# Where a nanobody meets a greasy, acidic helical face of a DUF4367 protein

## The site and its chemistry

A binder for this site has to satisfy two opposing demands. The helices offer oily side chains that want to be covered by other oily side chains, yet acidic residues sit close by and favor positive charge or hydrogen bonds. A polar loop borders the site and asks for something different again. The target is the DUF4367 domain-containing protein from the spider Araneus ventricosus, and the binder is a nanobody. Every structure and every verdict on binding here comes from computation; no affinity has been measured.

Target sequence: MDISIEKLNANNYSTWKEDDKVVLREKGSWRIITEEEKVPNKLSGIEGEEVRTYQKLLKDYNLRKDRAYSVIYLSSEKEYRLLIAGIEDPVKAWKILEDVM

Starting nanobody: QVQLVESGGGLVQPGGSLRLSCAASGFTLSSYTMSWVRQAPGEGFEWVSSIKSDGRVRDGDSAKGRFTTSRDDAKNTLYLQMSNLQPEDTGVYYCATKVQRSPGDGGMSWGQGTQVTVSS

The predicted pose of the binder on its target:
């Protein structure tokens, strides 16, 4: 909450996009948006400690993905929130806003 | 005055087709991204597709393979050709753009919508 950015509106997509990318990078979420970071895969045949490690990685990924969606949603004015509210997937949400703007 | 007027909705049986129109006035439609957005009864809005000023089309998941977005620059009109309609496609269809009705508004311009109902 230390950084305030102007919410997405009809006039500021270029600036908003760059500012939101910075926030998403700070939250460790930008590479999820670009799909450079993929959901962790469970390798077959793992047991014990390896299963716990996989589950921890998956939980962390999912939290950062949820955080990414929250950043995009809360940094958008209401009309743009309406376009992404039903999706709740930050990758799709980012693409929708890009494709509408 | 910026206006968007949707038309072409109606009642159709599953598997049917409809062509929606969005007549634009007060601005040049082809200079801006134009979008189709829909709202099912009791649900939120869902982005359907967009056509960019350069003519590129972007389809949402619901539109892929079934809906075709186009425009006629001479008529300043946006189209949505819908095929193989199913009951889940029922809703009000709007065209939308970031061209504002008033300066400083910050929002999008929408039409009043056209009703599409798919039922057997």
């Amino acid at each position: 909450m230390d950084i305030s950015i102007e919410k997405l509106n009809a006039n500021n997509y270029s600036t908003w996009k760059e500012d939101d990318k910075v926030v998403l990078r700070e939250k460790g979420s930008w590479r999820i948006i670009t799909e450079e970071e993929k959901v962790p895969n469970k390798l077959s045949g793992i047991e014990g400690e390896e299963v716990r490690t996989y589950q921890k990685l998956l939980k962390d990924y999912n939290l950062r993905k949820d955080r990414a969606y929250s950043v995009i949603y809360l940094s958008s004015e209401k009309e743009y929130r309406l376009l992404i509210a039903g999706i709740e997937d930050p990758v799709k949400a980012w693409k929708i806003l890009e494709d509408v703007m | 005055q910026v206006q968007l007027v949707e038309s072409g909705g109606g009642l159709v049986q599953p598997g049917g087709s409809l062509r929606l129109s969005c007549a634009a006035s007060g601005f040049t439609l082809s200079s801006y991204t134009m979008s189709w957005v829909r709202q099912a009864p009791g649900e939120g809005f869902e982005w359907v597709s967009s056509i960019k000023s350069d003519g590129r089309v972007r389809d949402g998941d619901s539109a892929k393979g079934r809906f075709t977005t186009s425009r006629d620059d001479a008529k300043n009109t946006l189209y949505l050709q819908m095929s193989n309609l199913q009951p889940e496609d029922t809703g009000v269809y709007y065209c939308a753009t970031k061209v504002q009705r008033s300066p400083g508004d910050g929002g999008m311009s929408w039409g009043q919508g056209t009703q599409v109902t798919v039922s057997s």

Residues are numbered sequentially along each chain, so nanobody positions do not follow antibody schemes.

On the target, L82, L83, I96 and V100 supply the greasy surface, E79, E98 and D99 the acid, and N9 and A10 the loop. In the starting model, the nanobody's framework residues V37, F45, W47 and W110 cover much of the greasy part. Its K52 and R58, in CDR2, sit by D99, while its D61 forms a salt bridge with the target's K92. CDR3 reaches the loop and E79.

## The oily patch at L83 and V100

Step 1 combines S35F in CDR1 with M108L in CDR3. S35 only grazes the target's V100. M108 lies against Y80, L83 and V100, and its backbone hydrogen-bonds to E79. The pair is predicted to improve binding, plainly though not dramatically, and becomes the parent sequence. F35 now covers L83 and V100, while L108 keeps the backbone bond and rests on E79 and Y80. The nanobody's V37 loses L83, and K52 loses one of its bonds, to the backbone of D99. A large aromatic ring probably suits the oily patch better than a small hydroxyl, but the two replacements are not separated.

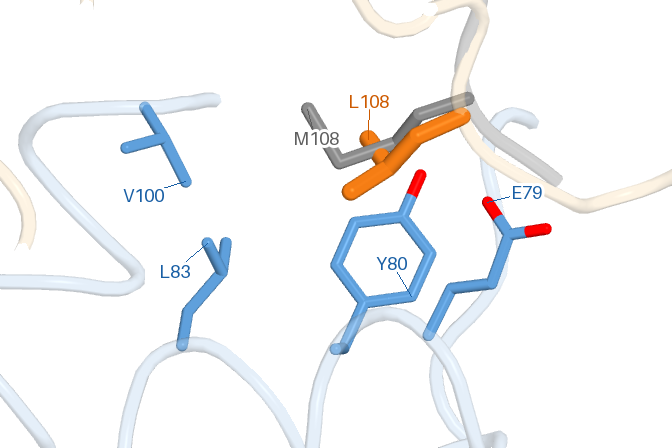
Close-up of M108L, with the old side chain in gray, the new one in orange and the target's E79, Y80, L83 and V100 in blue. Dashes in these pictures mark polar contacts in a single prediction; the text goes by what most predictions agree on, which may be fewer bonds.

## The acidic edge and the N9–A10 loop

Step 2 makes K52F and R58H in CDR2 and K98R in CDR3. In the parent sequence, K52 touches D99 and hydrogen-bonds to the backbone of E98, R58 rests on D99, and K98 lies against A10 and M101. The triple change is predicted to weaken binding severely, so the parent stays. The modelled nanobody moves elsewhere on the target: F52 meets E49, H58 meets E47 and E50 with a hydrogen bond to E50, and R98 meets L57. One likely factor is that phenylalanine gives up the positive charge that lysine holds near E98 and D99.

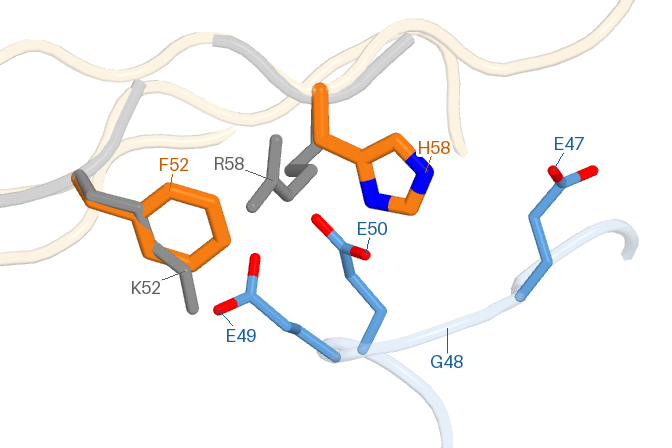
Close-up of K52F and R58H, with the old binder laid onto the new pose, near the target's E47, G48, E49 and E50.

Step 3 joins F35S, Q100K and G106S. F35 covers L83 and V100; in CDR3, Q100 touches A10 and hydrogen-bonds to N11, and G106 pairs backbone to backbone with A10. The result is a much poorer predicted binder, and the parent is kept. S35 merely grazes V100, and K100 has only a faint contact with N11. S106 keeps the backbone pairing and adds contact with N9. V37 regains L83 and K52 regains its bond to D99's backbone, but L108 leaves E79. Serine is probably too small to replace the ring's oily contact.

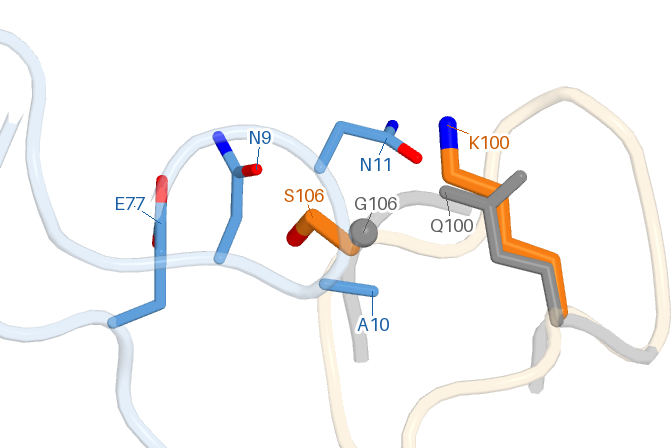
Close-up of Q100K and G106S near the target's N9, A10, N11 and E77.

Step 4 keeps F35S and G106S but pairs them with V99R, in CDR3. V99 has no steady contact with the target; the other two start from the contacts just described. This combination too is predicted to be very harmful, and is not carried forward. R99 also finds no steady contact, and the rest of the interface shifts as in step 3. The contacts therefore offer no explanation for any effect of the arginine.

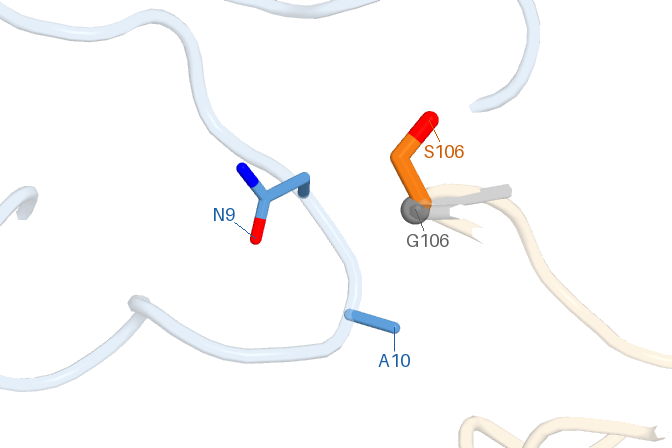
Close-up of G106S near the target's N9 and A10.

Step 5 tries S50D and R58Y in CDR2 with G107N in CDR3. The side chain of S50 hydrogen-bonds to the backbone of D99, R58 rests on D99, and G107 makes slight contact with A10, E79 and Y80. Predicted binding drops sharply, and the parent stands. The model gives no placement reliable enough to read new contacts from. Aspartate at 50 would bring negative charge close to D99, so repulsion is a plausible contributor.

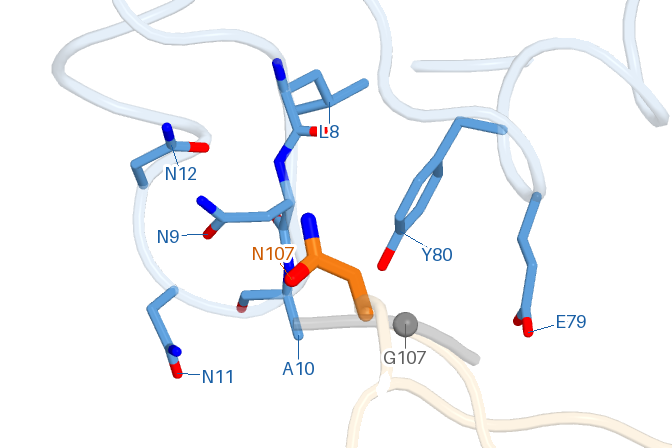
Close-up of G107N, with the variant laid onto the earlier design's pose, near the target's L8, N9, A10, N11, N12, E79 and Y80.

## The E79–Y80 stretch and its neighbors

Step 6 introduces F35P, G107K and L108I. F35 covers L83 and V100, G107 brushes A10, E79 and Y80, and L108 sits on E79 and Y80 with its backbone bonded to E79. The trio is expected to reduce affinity, clearly but less drastically than in step 5, and the parent remains. P35 reaches only V100, and K107 still just brushes its neighbors. I108 touches Y80 and L83, with backbone bonds to E79 and Y80. T33 gains contact and a hydrogen bond at D99, but S50 loses its bond there, and W47 leaves D99 and V100 for a backbone bond to A85. Proline, smaller than phenylalanine and not aromatic, probably covers less of the oily patch.

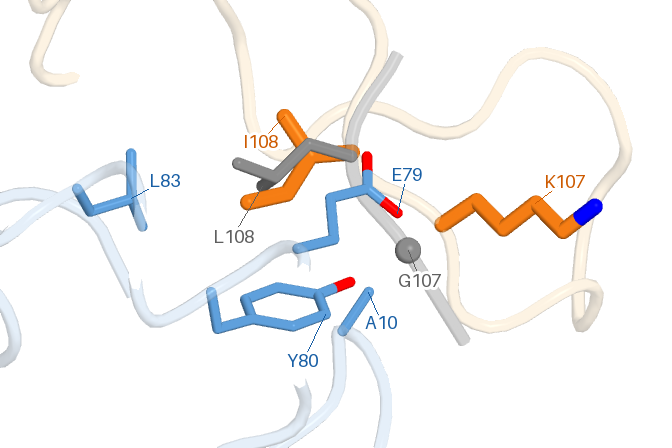
Close-up of G107K and L108I near the target's A10, E79, Y80 and L83.

Step 7 combines S50Y, G107E and L108I. The residues replaced are the serine bonded to D99's backbone, the glycine brushing A10, E79 and Y80, and the leucine on E79 and Y80. This is a far poorer predicted binder, and it is set aside. No dependable pose emerges, so the new contacts are unknown. Glutamate at 107 may be repelled by the nearby E79, though its share of the loss cannot be separated.

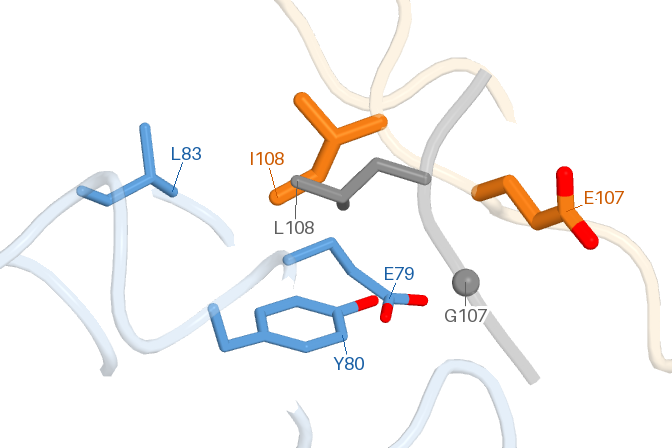
Close-up of G107E and L108I near the target's E79, Y80 and L83.

Step 8 makes T33I in CDR1, S50R in CDR2 and K98L in CDR3. T33 touches V100 and its side chain hydrogen-bonds to the backbone of M101; S50 bonds to D99's backbone; K98 lies against A10 and M101. The combination is predicted to impair binding badly, leaving the parent unchanged. Again the model is too uncertain to show contacts. Isoleucine's side chain cannot hydrogen-bond as threonine's does, which may be part of the cost.

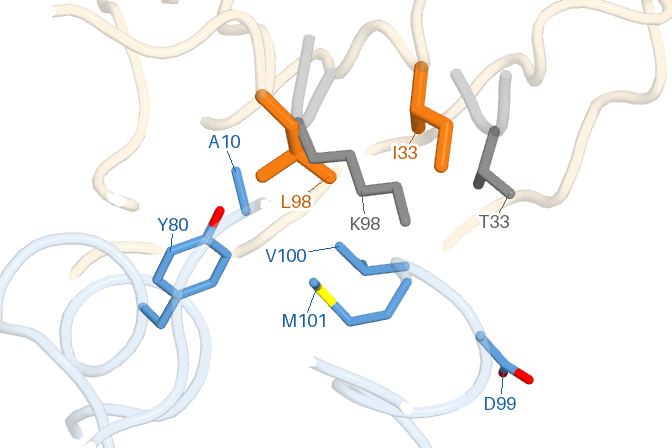
Close-up of T33I and K98L near the target's A10, Y80, D99, V100 and M101.

## CDR1 against the helices, CDR3 against the loop

Step 9 pairs F35S with D105S in CDR3. F35 covers L83 and V100, whereas D105 has no steady contact. Binding is predicted to weaken, by a plain margin, and the parent is retained. S35 only skims D99 and V100, and S105 still touches nothing steadily. V37 returns to L83 and K52 to D99's backbone, while Q100 loses its bond to N11 and L108 its contact with E79. The lost oily cover at 35 is the likelier reason.

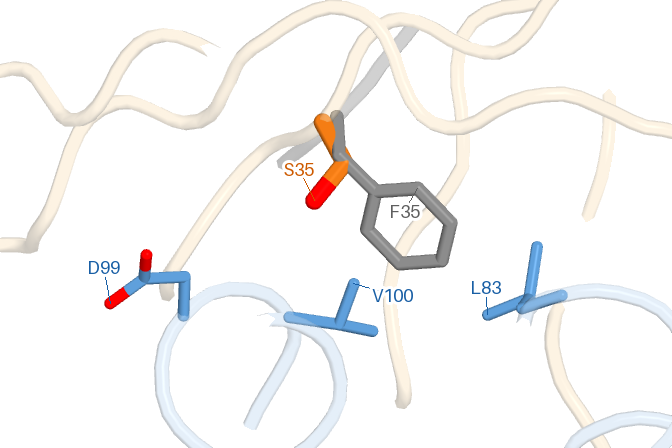
Close-up of F35S near the target's L83, D99 and V100.

Step 10 brings F35D, G106N and L108I together. They replace the ring on L83 and V100, the glycine paired with A10's backbone, and the leucine on E79 and Y80. The set is predicted to be strongly harmful and goes no further. It yields no trustworthy pose. A charged aspartate is a poor chemical match for L83 and V100, which probably contributes.

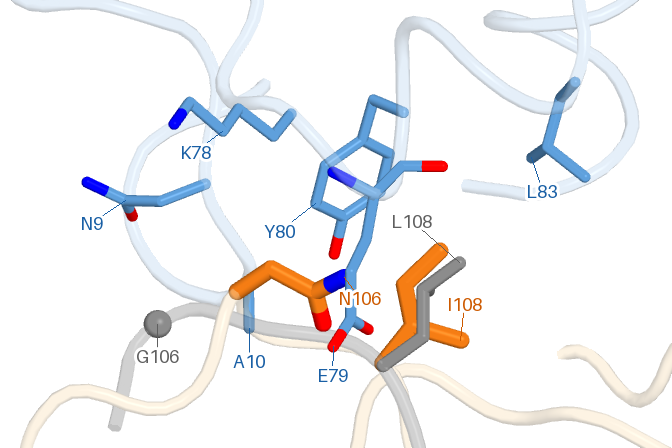
Close-up of G106N and L108I, with the variant laid onto the earlier design's pose, near the target's N9, A10, K78, E79, Y80 and L83.

Step 11 tests K98P with G106S. K98 lies against A10 and M101, and G106 pairs with A10's backbone. A steep fall in affinity is expected, and the parent holds its place. The new contacts cannot be read with confidence. Proline is shorter than lysine and uncharged, so it may not replace lysine's contacts.

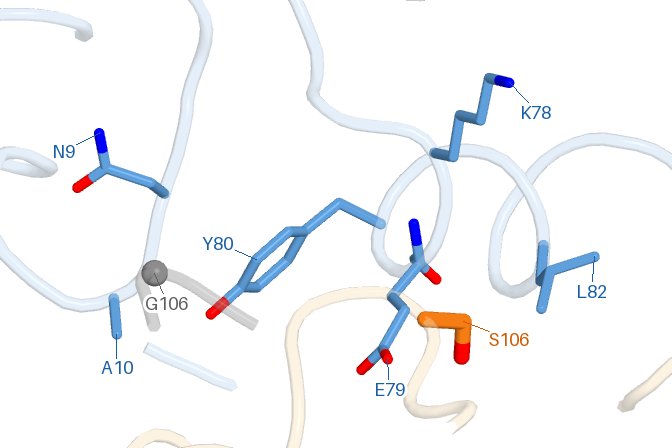
Close-up of G106S, with the variant laid onto the earlier design's pose, near the target's N9, A10, K78, E79, Y80 and L82.

Step 12 reduces the earlier combinations to F35S plus G106S, again replacing the ring on L83 and V100 and the glycine paired with A10. The pair is a plainly poorer predicted binder, and the parent stays. S35 grazes V100, S106 adds N9 to its A10 pairing, and the other shifts match step 3. The comparison is useful: adding Q100K (step 3) or V99R (step 4) to this same pair gives a larger predicted loss, so each appears harmful in this setting.

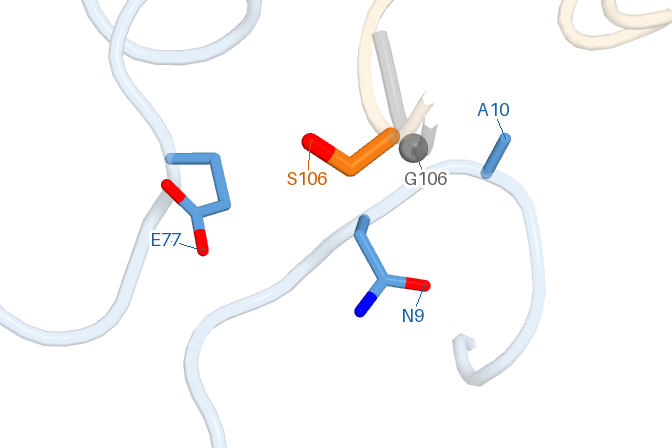
Close-up of G106S near the target's N9, A10 and E77.

Step 13 leaves F35 in place and makes Y32S in CDR1, R58P in CDR2 and G106S in CDR3. Y32 has no steady contact, R58 rests on D99, and G106 pairs with A10's backbone. Together they are predicted to strengthen binding, by a plain margin, and the result becomes the new parent sequence. S32 still touches nothing steadily, P58 stays against D99, and S106 keeps its pairing while adding N9. A small polar side chain plausibly suits N9, but the benefit cannot be assigned to one replacement.

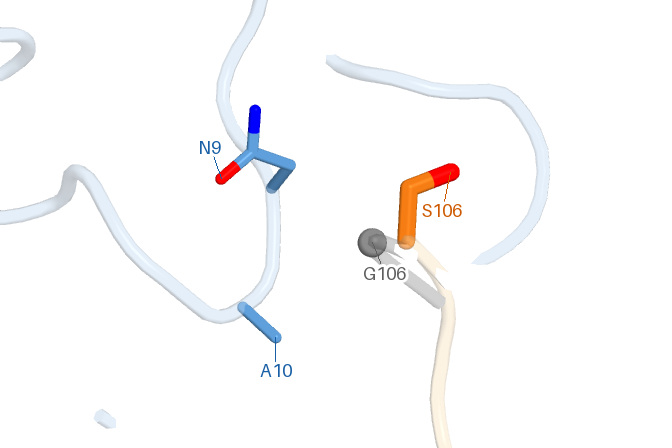
Close-up of G106S near the target's N9 and A10.

Step 14 applies F35H, K98R and S106N to this new parent. F35 covers L83 and V100, K98 touches A10 and M101, and S106 touches N9 while pairing with A10. Predicted binding suffers heavily, so the parent does not change. No reliable pose is available. Histidine is more polar than phenylalanine, which may suit the oily patch less well.

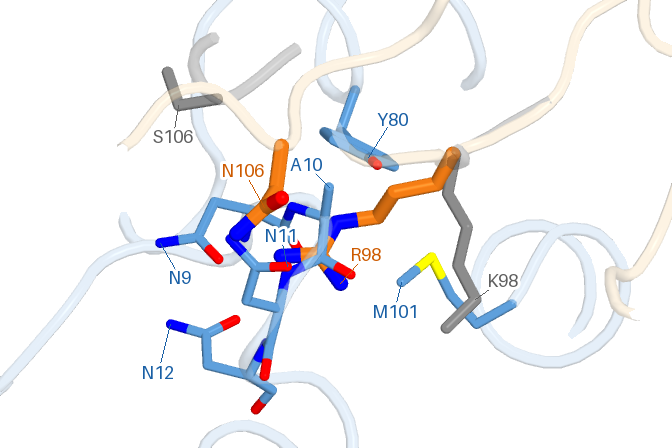
Close-up of K98R and S106N, with the variant laid onto the earlier design's pose, near the target's N9, A10, N11, N12, Y80 and M101.

## CDR2 at D99 and the base of CDR3

Step 15 couples S50Y with L108Y. S50 bonds to D99's backbone; L108 now touches L83 as well as E79 and Y80, and keeps its backbone bond to E79. The double change is expected to reduce affinity greatly and is dropped. The model cannot place it with confidence. Tyrosine is much larger than serine and bulkier than leucine, so crowding is possible at either position.

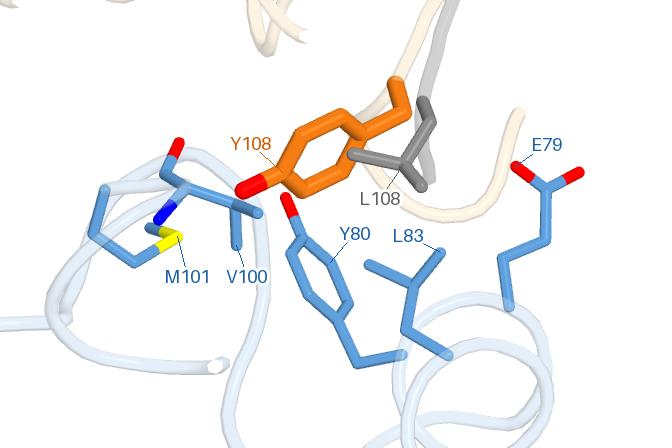
Close-up of L108Y, with the variant laid onto the earlier design's pose, near the target's E79, Y80, L83, V100 and M101.

Step 16 makes S106G and G107R. S106 touches N9 and pairs with A10's backbone, while G107 brushes A10, E79 and Y80. This is a far weaker predicted binder, and the parent is kept. G106 retains the pairing but loses N9, and R107 only brushes A10 and E79. K52 gains contact and a hydrogen bond at D99, but T33 loses its bond to M101 and L108 loses L83. Glycine has no side chain with which to hold N9, though that alone may not explain so large a drop.

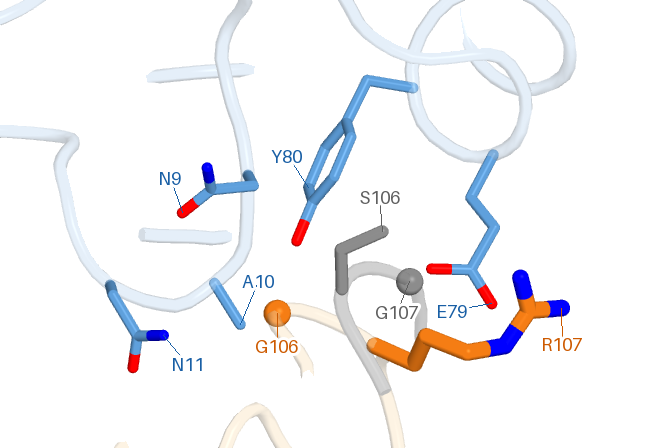
Close-up of S106G and G107R near the target's N9, A10, N11, E79 and Y80.

The best design overall is therefore the parent from step 13, which carries Y32S, S35F, R58P, G106S and M108L. It is predicted to bind far better than the start, and its modelled interface merits moderate confidence.

Final nanobody: QVQLVESGGGLVQPGGSLRLSCAASGFTLSSSTMFWVRQAPGEGFEWVSSIKSDGRVPDGDSAKGRFTTSRDDAKNTLYLQMSNLQPEDTGVYYCATKVQRSPGDSGLSWGQGTQVTVSS

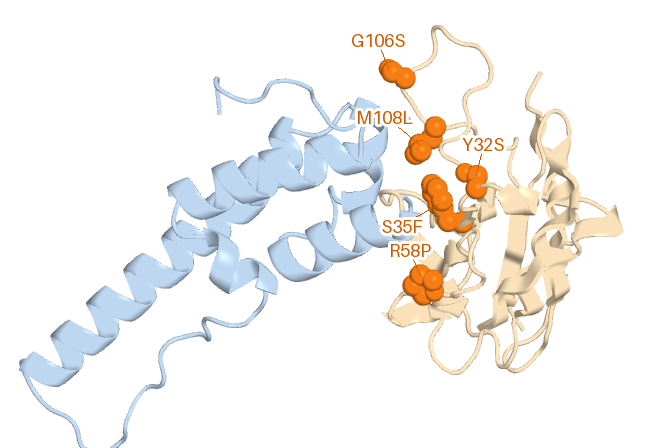
The whole final complex, with the target in pale blue, the binder in pale orange and the side chains that differ from the start as orange spheres.

## What this target wants from a binder

The predictions favor a large, oily aromatic at nanobody position 35, facing the target's L83 and V100. Serine, proline, aspartate and histidine there all appear in weaker designs. Leucine is the favored partner at 108, beside E79, Y80 and L83; isoleucine and tyrosine fare poorly, though always alongside other replacements. F45 and W47 cover more of the greasy surface and were never varied.

Near D99, the predictions favor a small serine at 50 that can hydrogen-bond to the backbone. Aspartate, tyrosine and arginine all accompany large losses, so positive charge alone does not rescue the position. Lysine at 52 looks worth keeping, on the evidence of one mixed step. Position 58 does not seem to need its arginine, since proline keeps contact with D99 in the best design.

At the loop, serine at 106 can touch N9 while its backbone pairs with A10; asparagine appears only in much weaker combinations. Lysine at 98 and glycine at 107 are the safer choices, because every alternative tried comes with a predicted loss, again in company. Threonine at 33 offers a hydrogen bond to M101 that isoleucine cannot make. The clearest warnings in CDR3 are against lysine at 100 and arginine at 99, each of which deepens the loss when added to the same pair of replacements.